The binder covers a broad patch on a dual specificity protein phosphatase from Araneoidea. A β-strand runs through the middle of this surface. On one side lie helices rich in hydrophobic residues, on the other lies the N-terminal helix, and loops fill in the rim. The binder, an 88-residue minibinder, meets the patch with a pair of strands and its second helix.

Target sequence: MCTSLLKRMGITHVLNAAQGKEKNCGLVNTWPGFYTQSGIQFLGVPAFDNIVFRIHPYFEEAATFIDEALKSGGKVLVHCQAGISRSATLVCAFLMLKRGFTAQEAVKSVRKNRAIIPNDGFLRQLCDLNDKLNRKTVSDDI

Starting binder sequence: GKSLEELKREMEEAYAEYLRVAEELHKKYGLPFDEEEMRIEIFVIDDRPVAALPMPEVLNDEDRKILMTAQLRFLEAMLKYEEAAANN

Predicted complex (target, then binder):
Amino acid sequence: MCTSLLKRMGITHVLNAAQGKEKNCGLVNTWPGFYTQSGIQFLGVPAFDNIVFRIHPYFEEAATFIDEALKSGGKVLVHCQAGISRSATLVCAFLMLKRGFTAQEAVKSVRKNRAIIPNDGFLRQLCDLNDKLNRKTVSDDI
Amino acid sequence: GKSLEELKREMEEAYAEYLRVAEELHKKYGLPFDEEEMRIEIFVIDDRPVAALPMPEVLNDEDRKILMTAQLRFLEAMLKYEEAAANN
Repeated sequence: MCTSLLKRMGITHVLNAAQGKEKNCGLVNTWPGFYTQSGIQFLGVPAFDNIVFRIHPYFEEAATFIDEALKSGGKVLVHCQAGISRSATLVCAFLMLKRGFTAQEAVKSVRKNRAIIPNDGFLRQLCDLNDKLNRKTVSDDI
Repeated sequence: GKSLEELKREMEEAYAEYLRVAEELHKKYGLPFDEEEMRIEIFVIDDRPVAALPMPEVLNDEDRKILMTAQLRFLEAMLKYEEAAANN
């Protein structure tokens, strides 16, 4: 039943921001094979929701994945475990890498309906990305 | 076709059903239910919604499908409502 709903709604891409089989650590396995067998593109990011996890290595891949979906006229579904810090961080990275947002603009956009996301470690990594992207072509003010 | 008010009511009913399903599943697994942690979040990108769907780690495969079906029914109702509202 889920497959027919996904296709009827035009879902083309699924991102799991907490992909993993390891238990009791805040990861969830959302069946990569199920989606790909249904003709749906899948990207799993094994991110832990804590202030020391290095999420920044996944920024470019996640941003490219979201951008490709939107360019193709498709729709993106994001899985998370509980809380949306990981999902919001990857959406911020997409806005910065593919839509020219500063970290401040991206974070403001994802906080529109929630007060506290992303976590402080993820915010620092977005600020580092902001410095990297803006160093050559825009003001150094953050 | 259906009125904007009917579509809005269907969307609200679908969300209430999602929360009922989510609460029943938490009860099944002996977990406290927190509606805020199970809130479906909508990020707006290029004036289009991107939905973030919570999926508790403890659910077996069948219960994940049950939960996701309720989430998708809500998203479908939301998309119908938003499309109708935008054509106003």

Every structure and binding outcome here comes from computation, and none is measured. Each trial mutates the baseline, meaning the best design so far, which at first is the starting binder.

## Trial 1: E37L and F43K

Following E37L and F43K, predicted binding drops sharply. Binder loop residue E37 only grazes the target, but F43, on the first strand, rests against the target's I84, S87, A88, V91 and V110. A charged lysine is a poor match for that mostly nonpolar pocket, making it the likelier culprit. The variant has no reliable pose to confirm this.

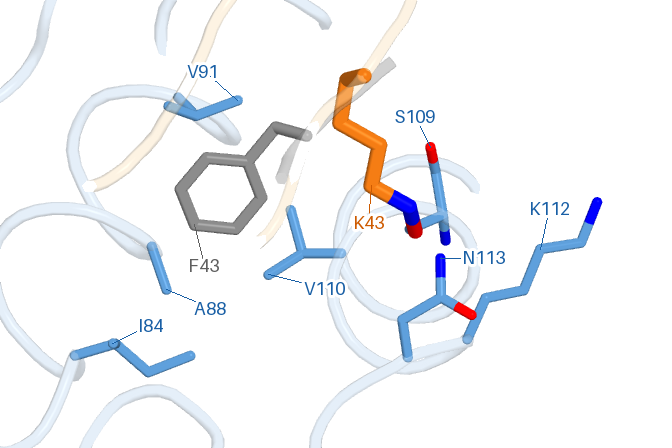
F43K near the target's I84, A88, V91 and V110, with the old side chain in gray, the new one in orange and target residues in blue. Only one of the repeated predictions is pictured each time, with dashes for its possible hydrogen bonds; a bond that most other predictions lack is treated as absent in the text.

## Trial 2: K65V and E76Q

The K65V/E76Q variant's affinity is estimated to be lower than the baseline's. Both mutations sit on the binder's second helix. K65 lies against the target's W31, whereas the shorter valine only brushes C2. Q76 still touches the target's M9 but, lacking a charge, gives up the salt bridge to R8. Either loss could matter, and binder E36 also drops its backbone hydrogen bond to the target's R114.

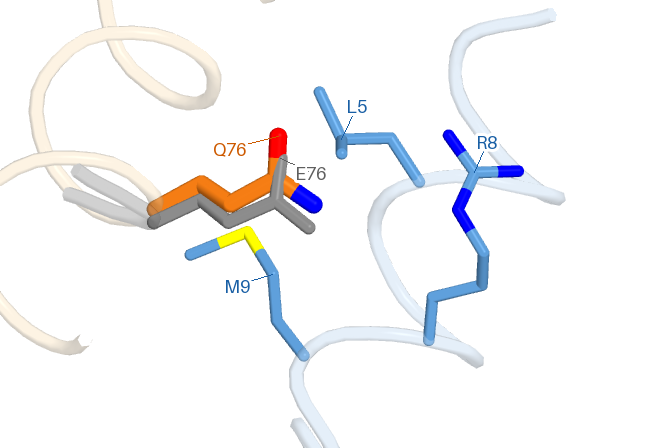
E76Q beside the target's L5, R8 and M9.

## Trial 3: F43I and M55H

Here's my read on F43I with M55H: probably a large loss in affinity. The complex cannot be modelled with confidence. Isoleucine keeps binder position 43 hydrophobic, but may not fill the pocket as a flat ring does. Histidine replaces a loop methionine that packs against the target's V28 and makes backbone hydrogen bonds with C80 and Q81, so the blame could be shared.

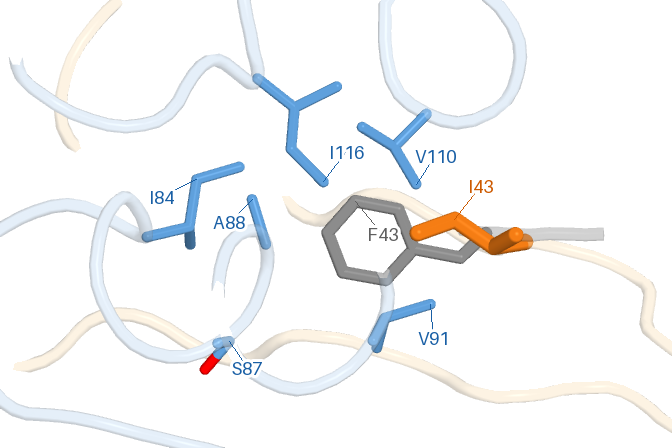
F43I among the target's I84, S87, A88, V91 and V110.

## Trial 4: V50F and E57Q

Flag on V50F and E57Q: a predicted loss of affinity. On the binder's second strand, F50 extends valine's contact with the target's V76 to I66 and V78. In the following loop, Q57 abandons the target's K23, N24 and Q81 and hydrogen-bonds to the backbone of G26 and L27. Binder E36 again loses its backbone bond to R114. The added hydrophobic contact apparently does not make up for these changes.

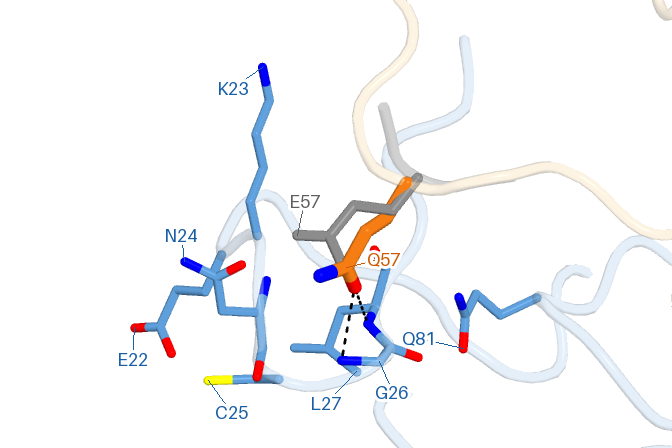
E57Q by the target's K23, N24, G26, L27 and Q81.

## Trial 5: L75I and L79H

According to the prediction, L75I and L79H make the binder worse at holding the target. On the second helix, I75 keeps leucine's contact with the target's M9, but H79 scarcely reaches the target's K75. The more polar histidine may suit lysine's hydrocarbon stem less well than leucine does. Farther away, binder M55 loses its backbone bond with the target's Q81.

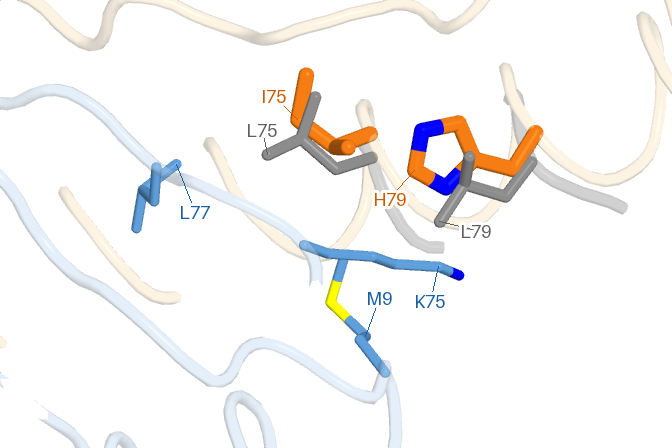
L75I and L79H facing the target's M9, K75 and L77.

## Trial 6: I42S and K65W

Following I42S and K65W, modelled binding is greatly reduced. The tryptophan on the helix reaches the target's C2 and F34 as well as W31, while first-strand position 42 goes from a faint touch on N113 to no steady contact. Next door, binder F43 loses the target's I84 and A88, and E36 loses its backbone bond to R114. Disturbing the F43 pocket may outweigh the new aromatic packing, though neither mutation is tested alone.

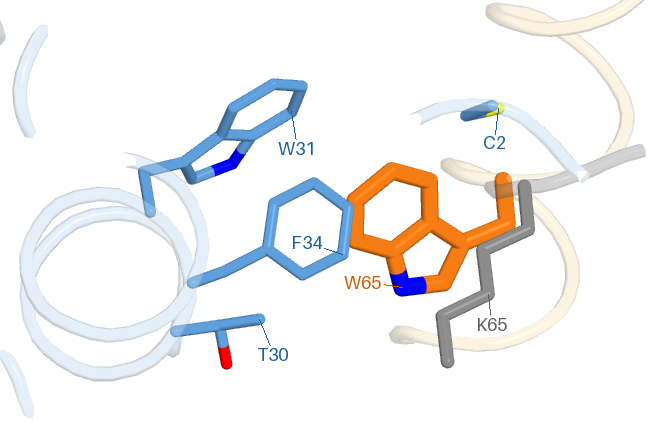
K65W next to the target's C2, W31 and F34.

## Trial 7: A52Y and T69L

The A52Y/T69L variant's affinity is estimated to fall far below the baseline's. Both original residues make only light contact. Now Y52, on the second strand, presses on the target's C80, I84 and S87, and L69, on the helix, packs against C2. However, binder F43 loses I84, E36 loses its salt bridge to R114, and R48 loses its hydrogen bond to L70. The tyrosine may be crowding space that F43 uses.

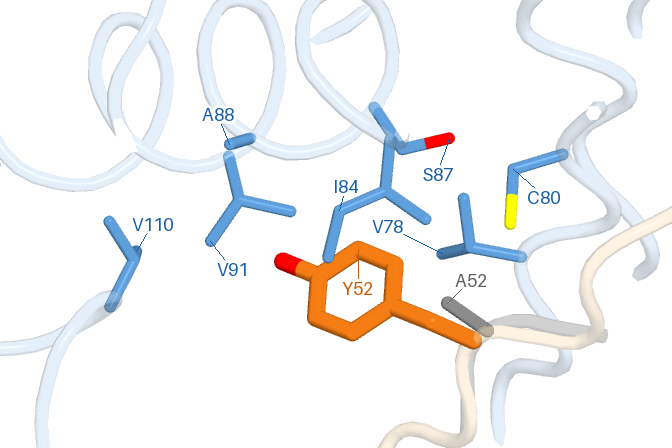
A52Y against the target's C80, I84 and S87.

## Trial 8: E36D and A52I

My read on E36D with A52I is a probable loss in affinity. The shorter D36 keeps its backbone bond to the target's R114 but not the salt bridge. I52 packs against the target's I84 and S87, while binder F43 loses I84 and A88 and R48 loses its hydrogen bond to L70. The echo of the tyrosine variant suggests that this pose has little room at position 52.

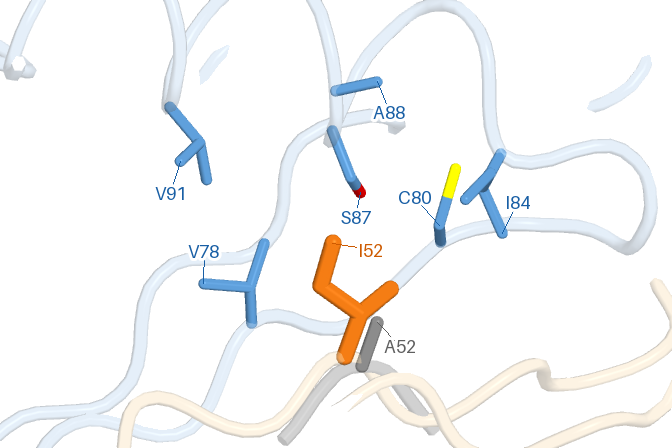
A52I near the target's I84, S87 and A88.

## Trial 9: I45T and E76A

Flag on I45T and E76A: a large predicted loss of affinity. No dependable pose emerges, so only the old contacts can guide us. First-strand I45 packs against the target's L70 and F94, an oily surface unlikely to welcome threonine's hydroxyl. Alanine at helix position 76 cannot form the salt bridge to the target's R8. The design may be weakened on both sides at once.

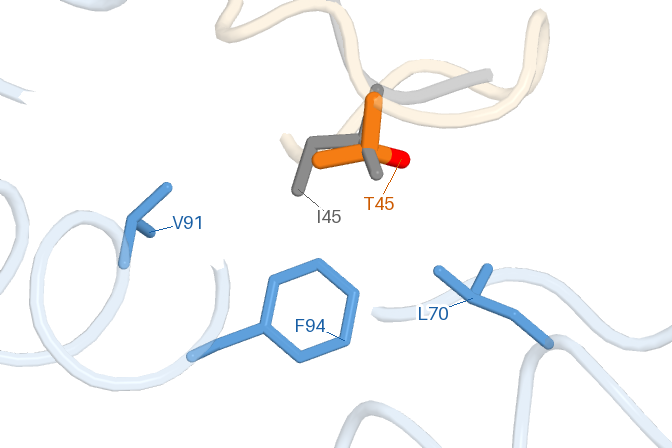
I45T by the target's L70, V91 and F94.

## Trial 10: A51V and T69N

The prediction is that A51V and T69N loosen the binder's hold. Second-strand V51 keeps alanine's backbone bond with the target's V78 and adds another with V76. On the helix, N69 stays as marginal as threonine, skimming the target's M1 and C2. These contacts do not explain the decline.

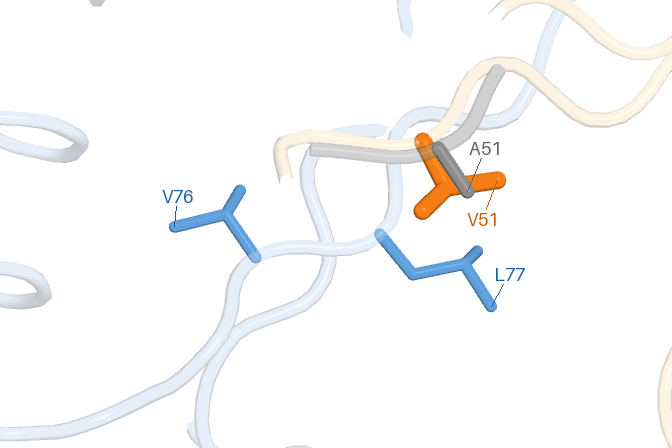
A51V alongside the target's V76 and L77.

## Trial 11: E36R and D46P

Following E36R and D46P, predicted binding is much weaker. These acidic binder loop residues form salt bridges, E36 with the target's R114 and D46 with R99, and neither replacement makes steady contact. Arginine brings a like charge toward R114, and proline may distort the turn between the strands, which would fit neighboring I45 losing the target's L70.

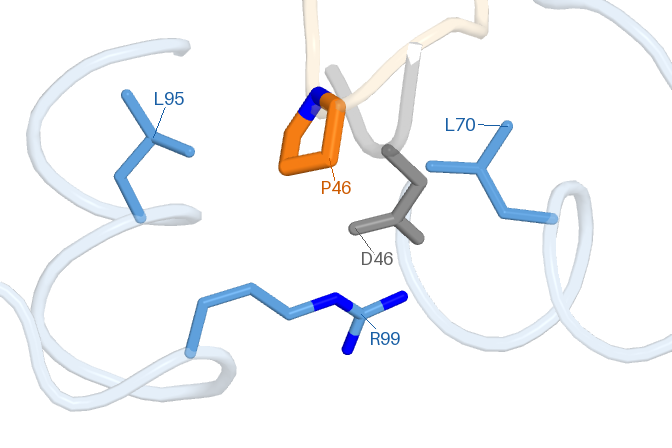
D46P near the target's L70, L95 and R99.

## Trial 12: I45L and R48I

The I45L/R48I variant's affinity is estimated to be higher than the baseline's, and it becomes the new baseline. R48, on the second strand, packs against the target's L70 and hydrogen-bonds to its backbone. Isoleucine instead settles among L70, V76 and F94. First-strand position 45 moves from L70 and F94 to the target's V91 and S109. Placing a nonpolar side chain in this hydrophobic cluster plausibly helps, although the mutations are not separated.

The pose shifts too. Binder F43 gains the target's N113 and R114, and P49 gains L77. Binder E36 lets go of R114 entirely, so that pairing seems dispensable in the new arrangement.

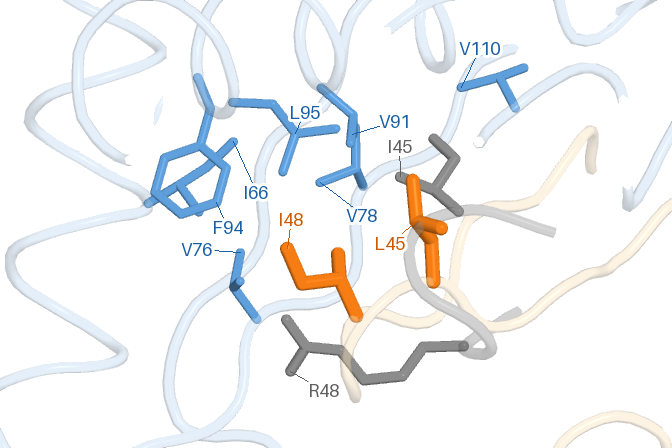
R48I and I45L among the target's V76, V91 and F94, with the old binder laid onto the new pose.

## Trial 13: P49K and P54Q

My read on P49K with P54Q: probably no real difference in affinity, so the baseline stays. Unlike proline, lysine has a backbone NH to donate. Second-strand K49 adds a backbone bond with the target's V76 while keeping proline's contacts with L77 and V78, and binder D47 also pairs with V76. Loop residue Q54 hydrogen-bonds to the backbone of the target's A82, where proline merely grazes Q81. More hydrogen bonds do not guarantee a better prediction.

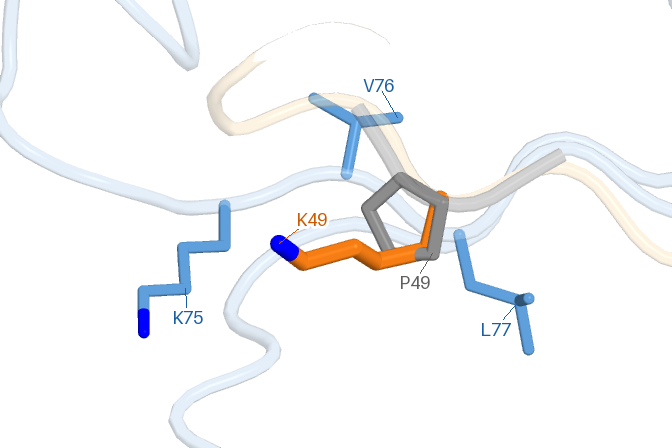
P49K beside the target's K75, V76 and L77.

## Trial 14: I42A and P49I

Flag on I42A and P49I: a predicted gain in affinity, and both are carried forward. First-strand position 42 remains peripheral. I49 pairs with the backbone of the target's V76 and V78, as lysine does, but packs against I11 as well as L77. Since the lysine variant extends the pairing without a gain, this extra hydrophobic fit is a plausible difference. I42A may contribute too, as neighboring binder E41 gains a hydrogen bond to the backbone of the target's I84. The gain comes despite binder L72 and L75 losing the target's M9.

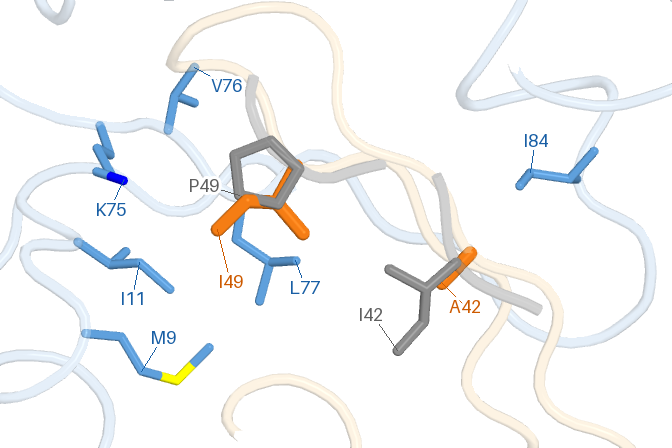
P49I and I42A with the target's I11, V76, L77 and I84.

## Trial 15: E41Y and A52E

According to the prediction, E41Y and A52E leave the binder no better or worse at holding the target, and neither is kept. First-strand Y41 forfeits glutamate's salt bridge to the target's R114 and its hydrogen bond to I84. E52 trades alanine's contact with I84 for A82, keeps G83 and hydrogen-bonds to its backbone. The changes may offset each other. In the shifted pose, position 52 faces a target loop, which may explain why a larger residue is tolerated.

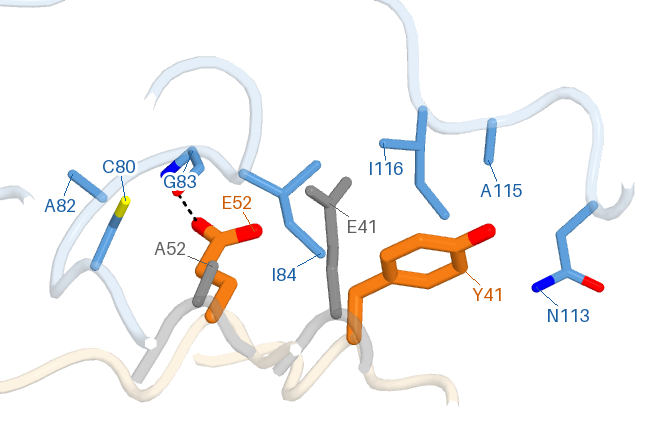
A52E and E41Y around the target's A82, G83, I84 and N113.

## Trial 16: I48T and I49T

Following I48T and I49T, predicted binding is reduced, so the isoleucines stay. Binder I48 nestles among the target's I66, L70, V76, V91 and F94, while T48 makes only glancing contacts. T49 keeps the backbone pairing and L77 but loses I11, and binder E41 loses its hydrogen bond to I84. Threonine is β-branched like isoleucine but smaller and polar, so the result suggests that hydrophobic bulk matters on this strand.

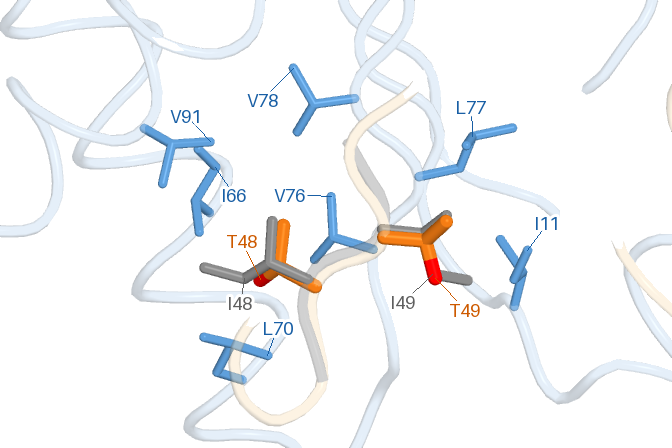
I48T and I49T with the target's I11, I66, L70, V76, L77 and V91.

## What this target wants

The best design comes from trial 14 and carries I42A, I45L, R48I and P49I. Its interface is modelled with confidence, and it is predicted to bind far better than the starting design.

Final binder sequence: GKSLEELKREMEEAYAEYLRVAEELHKKYGLPFDEEEMRIEAFVLDDIIVAALPMPEVLNDEDRKILMTAQLRFLEAMLKYEEAAANN

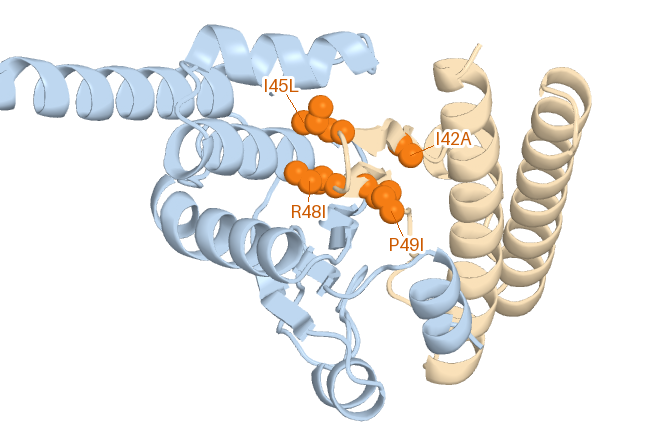
The final complex, with the target in pale blue, the binder in pale orange and side chains that differ from the start as orange spheres.

The predictions favor a binder strand that pairs with the target's backbone from V76 to Q81, here through D47, I49, A51 and L53, and supports that pairing with hydrophobic side chains. Isoleucine suits position 48, in the cluster around the target's L70, V76 and F94, and position 49, against I11 and L77. On the first strand, the favored design keeps aromatic F43 against the target's I84 and V110, with nonpolar L45 near L95. On the helix, binder M68 and L72 cover the target's N-terminal helix, and acidic E76 pairs with R8. Binder E41 pairs with the target's R114 but appears more replaceable.

The predictions disfavor variants that replace F43, put threonine at 45, 48 or 49, remove the charge at 76, or add bulk at 52 where it crowds F43. Because the mutations come in pairs, each of these single-position lessons remains an inference.